The target is a bacterial antibiotic biosynthesis monooxygenase: MSQIAIIVEFQLEPGKQAQFEKLIRAHAERSLKEEKGCLRFEVLQAIDSDGSLIADCIWLTELYESAEAVKEHEDSPRMPILGEAIGSLVANKRLIKAAII

The starting binder is a nanobody of 112 residues: EVQLVESGGGLVQAGGSLRLSCVASGIDIEDDFMAWYRQPPGNERDWVATIDGSDTDYADSVKGRFTVSRDNAKNTLYLQMNSLEPEDTATYYCWDFEEMIWGQGTLVTVSS

The site is a largely helical surface formed by two stretches of the target, Gly15 to Arg30 and Arg78 to Leu89. Numbering runs sequentially along each chain and follows no antibody scheme. All structures and outcomes here come from computation, and none has been measured.

The nanobody meets this surface with both its loops and its framework. In CDR3, Trp95, Phe97 and Met100 cover a nonpolar patch made of target Leu23, Ala26, Ile81, Leu82 and Ala85. Binder Tyr37, Trp47 and Thr50 hydrogen-bond to target Gln19, while binder Asp46 and Asp52 pair with target Lys16 and Lys22, respectively. Each variant is made from the running best and compared with it.

The model says A35L greatly weakens the interface, so the starting design remains the running best. Binder Ala35, in CDR1, has no steady contact with the target, and the leucine variant cannot be placed with confidence. No lost contact explains this, though a larger side chain may crowd neighbours that do touch the target.

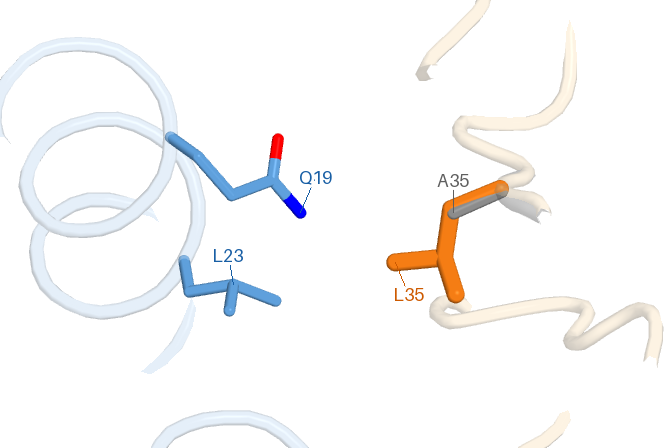
A35L near target Gln19 and Leu23, laid onto the earlier pose, with the old side chain gray, the new one orange and target residues blue. Here and below, any dashes link polar atoms that lie close in one sampled model; the text counts only contacts that most of the models share.

Predicted affinity after F97L is improved, and this variant becomes the running best. In CDR3, leucine rests against target Ala26 just as phenylalanine does, while binder Thr50 loses its contact with target Lys22. The contacts do not account for the gain, but a smaller, flexible hydrophobic group may sit more easily against the helix.

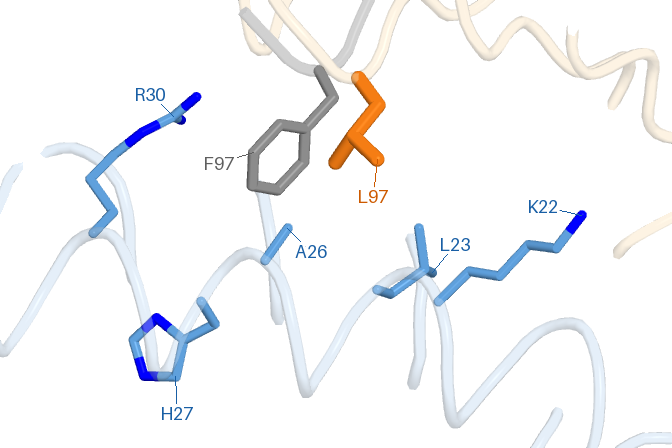
F97L with target Lys22, Leu23, Ala26, His27 and Arg30.

Put simply, L97R is predicted to make the binder stick far less tightly. Binder Leu97 lies on target Ala26, whereas the arginine variant has no reliable binding mode. A positive charge is plausibly unwelcome on a nonpolar spot flanked by target Lys22 and Arg30. Leucine stays.

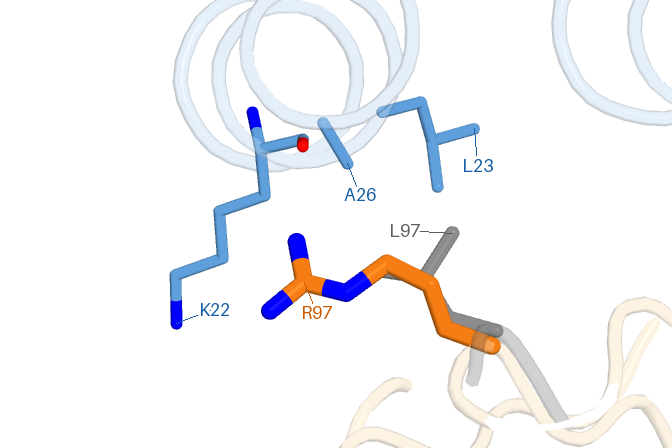
L97R laid onto the earlier pose, with target Lys22, Leu23 and Ala26.

L97Y+E98D is expected to leave the nanobody binding much less tightly, and is set aside. In the running best, Leu97 touches target Ala26 and the backbone of Glu98 hydrogen-bonds to target Arg30. The variant yields no trustworthy complex, and the effect of the bulky phenol cannot be separated from that of the shorter acid.

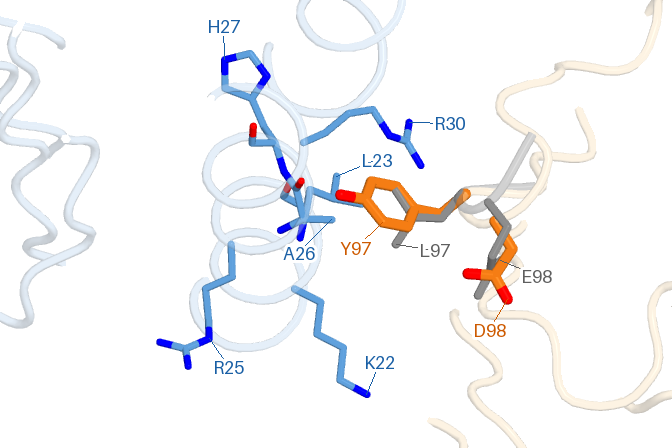
L97Y+E98D laid onto the earlier pose, with target residues including Leu23, Ala26 and Arg30.

With M100T, computed affinity falls sharply, so methionine is kept. Binder Met100 reaches from CDR3 across target Arg78, Ile81 and Leu82, and with threonine the binder's placement becomes uncertain. A short, branched, partly polar side chain probably cannot span the same surface.

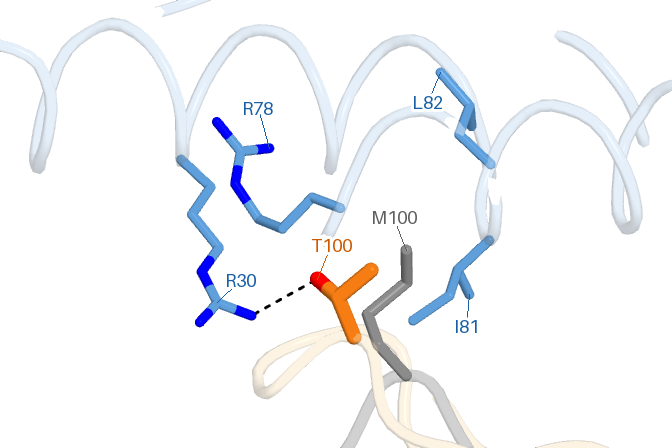
M100T with target Arg30, Arg78, Ile81 and Leu82.

The model says T50S strengthens the interface, and the edit joins F97L in the running best. Serine keeps the hydrogen bond from this CDR2 position to target Gln19. Elsewhere, binder Leu97 gains contact with target Lys22 and bonds through its backbone to target Arg30. Removing a methyl group while keeping the hydroxyl may let the binder settle closer to the helix.

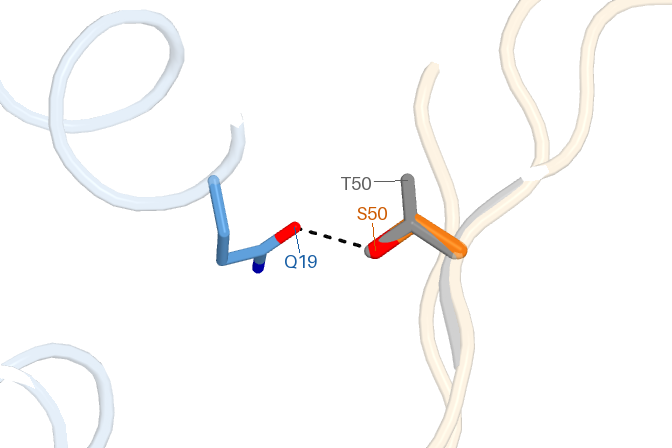
T50S beside target Gln19.

Modelled affinity after S50N is reduced, and serine stays. Where binder Ser50 hydrogen-bonds to target Gln19, asparagine only grazes it. That glutamine also loses its contact with binder Phe33 and its bond to binder Tyr37, and the bond from binder Leu97 to target Arg30 disappears. The longer amide seems to disturb a network that a small hydroxyl fits.

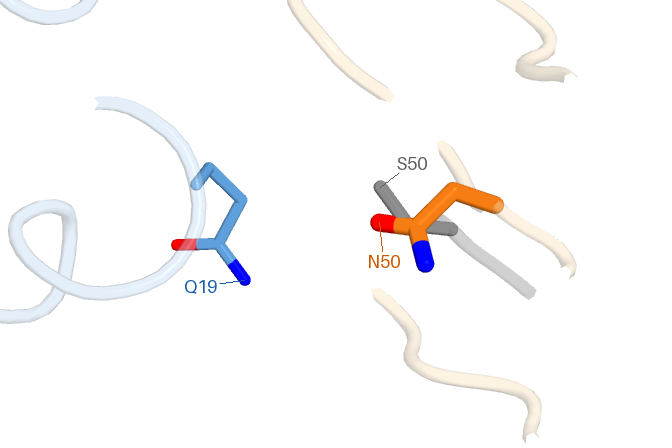
S50N beside target Gln19.

In short, L97P is predicted to loosen the binder's hold greatly, and is dropped. Binder Leu97 now touches target Lys22 and Ala26, with its backbone bonded to target Arg30, but no dependable arrangement emerges with proline. Proline has less reach, lacks a backbone NH and restricts the loop's shape, any of which could matter here.

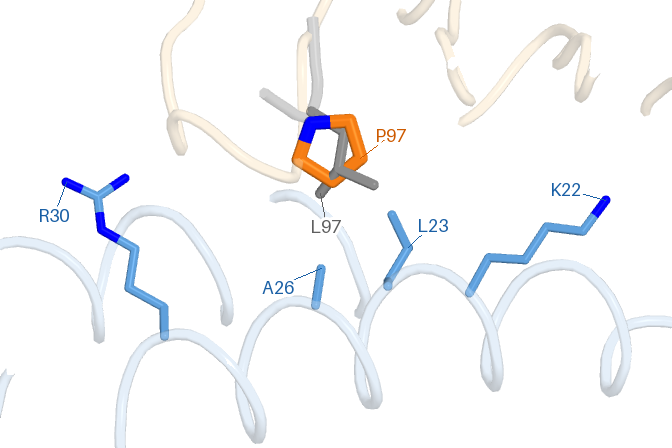
L97P with target Lys22, Leu23, Ala26 and Arg30.

L97S+M100N is expected to leave binding far weaker, so neither edit is kept. Binder Leu97 covers target Lys22 and Ala26, and binder Met100 covers target Arg30, Arg78, Ile81 and Leu82. With both made smaller and polar, the model finds no convincing fit. Loss of nonpolar contact is the likely cause, although each edit's share is unknown.

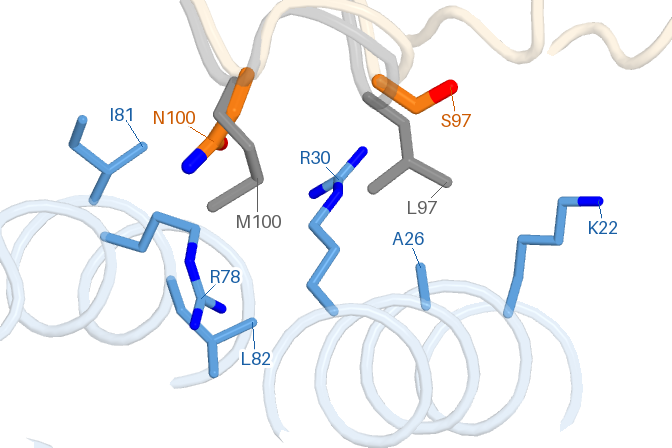
L97S+M100N laid onto the earlier pose, with target Lys22, Ala26, Arg30, Arg78, Ile81 and Leu82.

With L97I, predicted affinity drops steeply, and leucine is retained. Isoleucine still touches target Ala26 and picks up target Leu23, but gives up the contact with target Lys22 and the backbone bond to target Arg30. Because the two side chains are isomers, the result points to shape: branching next to the backbone may hold the loop in a less suitable position.

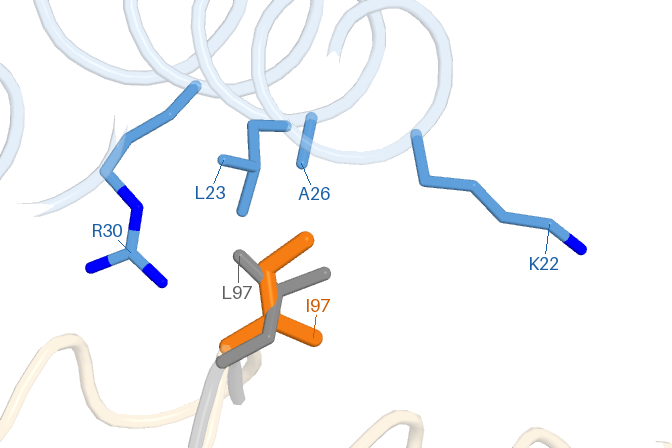
L97I with target Lys22, Leu23, Ala26 and Arg30.

The model says F33Y weakens the interface, leaving the running best unchanged. Binder Phe33, in CDR1, lies against target Gln19, Lys22 and Leu23. Tyrosine keeps the latter two contacts and hydrogen-bonds to the glutamine. However, binder Asp46 loses its bond to target Ser88, and binder Trp47 parts from target Lys16. The new hydrogen bond may come at the price of a shift in the framework.

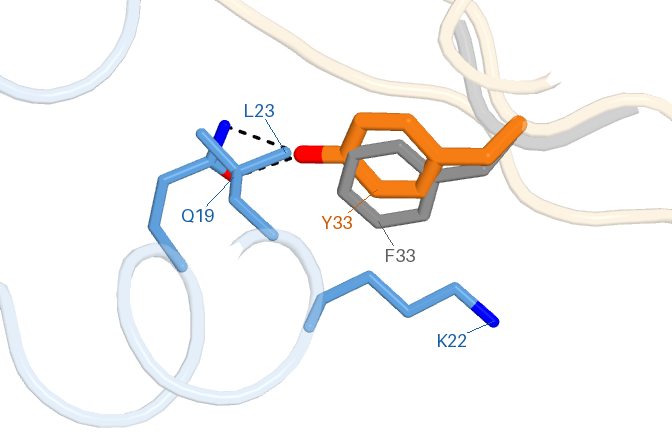
F33Y with target Gln19, Lys22 and Leu23.

Computed affinity after F33L is much reduced, and the edit is discarded. Of phenylalanine's partners, leucine keeps only target Lys22. Binder Tyr37 loses its bond to target Gln19, and binder Arg45 its salt bridge to target Glu84. Gains elsewhere, including a salt bridge from binder Asp46 to target Lys16, apparently cannot make up for the broad face of the ring.

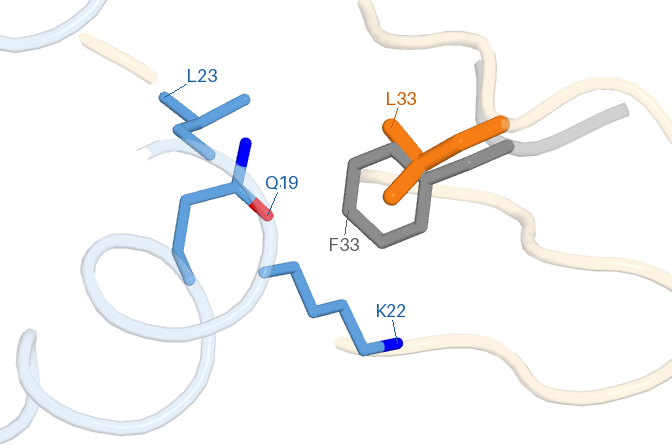
F33L with target Gln19, Lys22 and Leu23.

Put simply, F33K is predicted to make the binder stick far more weakly, so phenylalanine stays. The ring that covers target Gln19, Lys22 and Leu23 is gone, and the complex can no longer be modelled reliably. Lysine probably both packs poorly here and is repelled by target Lys22.

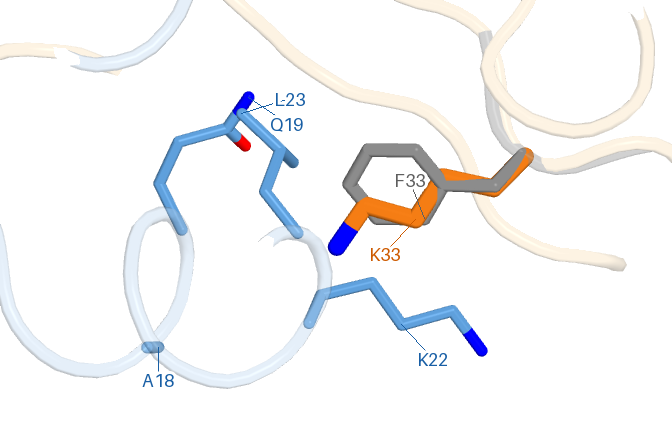
F33K laid onto the earlier pose, with target Ala18, Gln19, Lys22 and Leu23.

D52E+W95F is expected to leave the nanobody binding more tightly, and both edits enter the running best. In CDR2, Glu52 preserves the salt bridge to target Lys22 with a longer side chain. In CDR3, Phe95 keeps tryptophan's contact with target Ala85 but releases target Leu23, which also parts from binder Phe33 and now meets binder Leu97. The longer acid may reach its partner more easily, or the smaller ring may allow useful repacking, but neither edit is tested alone.

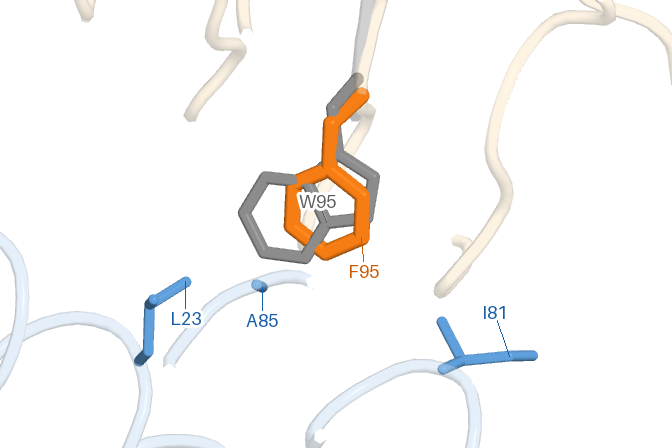
W95F with target Leu23, Ile81 and Ala85.

With S50T+L97Y, predicted affinity decreases greatly, and the pair is not adopted. Binder Thr50 still bonds to target Gln19. Binder Tyr97 also bonds to that glutamine and touches target Leu23, but abandons leucine's contacts with target Lys22, Ala26 and Arg30. Although binder Phe95 gains packing, binder Met100 loses target Arg30 and Arg78. This suggests a displaced CDR3, yet threonine has already fared worse than serine and may share the cost.

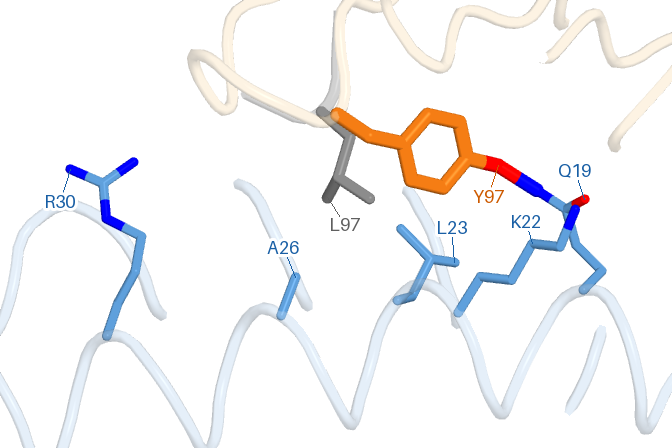
L97Y with target Gln19, Lys22, Leu23, Ala26 and Arg30.

The model says S50R severely weakens the interface, and serine is kept. The small hydroxyl bonded to target Gln19 gives way to a long, charged side chain, and no credible docking results. As with asparagine and threonine, the position appears to have little room for anything larger than serine.

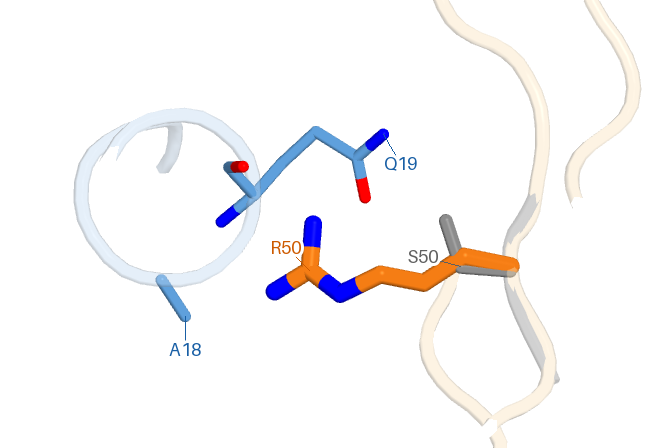
S50R laid onto the earlier pose, with target Ala18 and Gln19.

The best design overall is T50S+D52E+W95F+F97L, which has a confidently modelled interface and is predicted to bind far better than the starting nanobody: EVQLVESGGGLVQAGGSLRLSCVASGIDIEDDFMAWYRQPPGNERDWVASIEGSDTDYADSVKGRFTVSRDNAKNTLYLQMNSLEPEDTATYYCFDLEEMIWGQGTLVTVSS

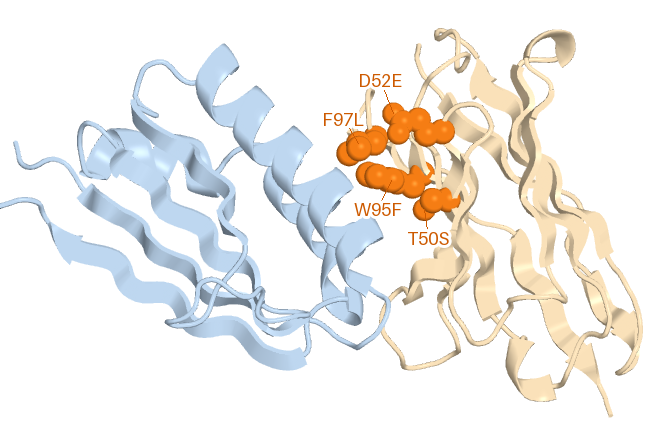
The whole final complex, with the target pale blue, the binder pale orange and the side chains that differ from the start as orange spheres.

Against this target, the predictions favor a binder that covers the nonpolar patch with closely fitting hydrophobic side chains. Binder position 97 does best with leucine, lying across target Lys22, Leu23 and Ala26 with its backbone bonded to target Arg30. Position 100 favors the long, flexible methionine, and position 33 a plain phenyl ring. For the polar contacts, the preference is a small hydroxyl at binder position 50, facing target Gln19. An acid at position 52 pairs with target Lys22, with glutamate there favored jointly with phenylalanine at 95. The binder's framework residues Tyr37, Glu44 to Trp47, and Trp102 complete the interface together with the backbone of Glu98, though the framework contacts go untested.

The predictions argue against positive charge at binder positions 33, 50 and 97, extra bulk at 35 and 50, branching next to the backbone at 97 and 100, and proline at 97. They also discourage adding a hydrogen bond to target Gln19 when existing contacts are lost in exchange.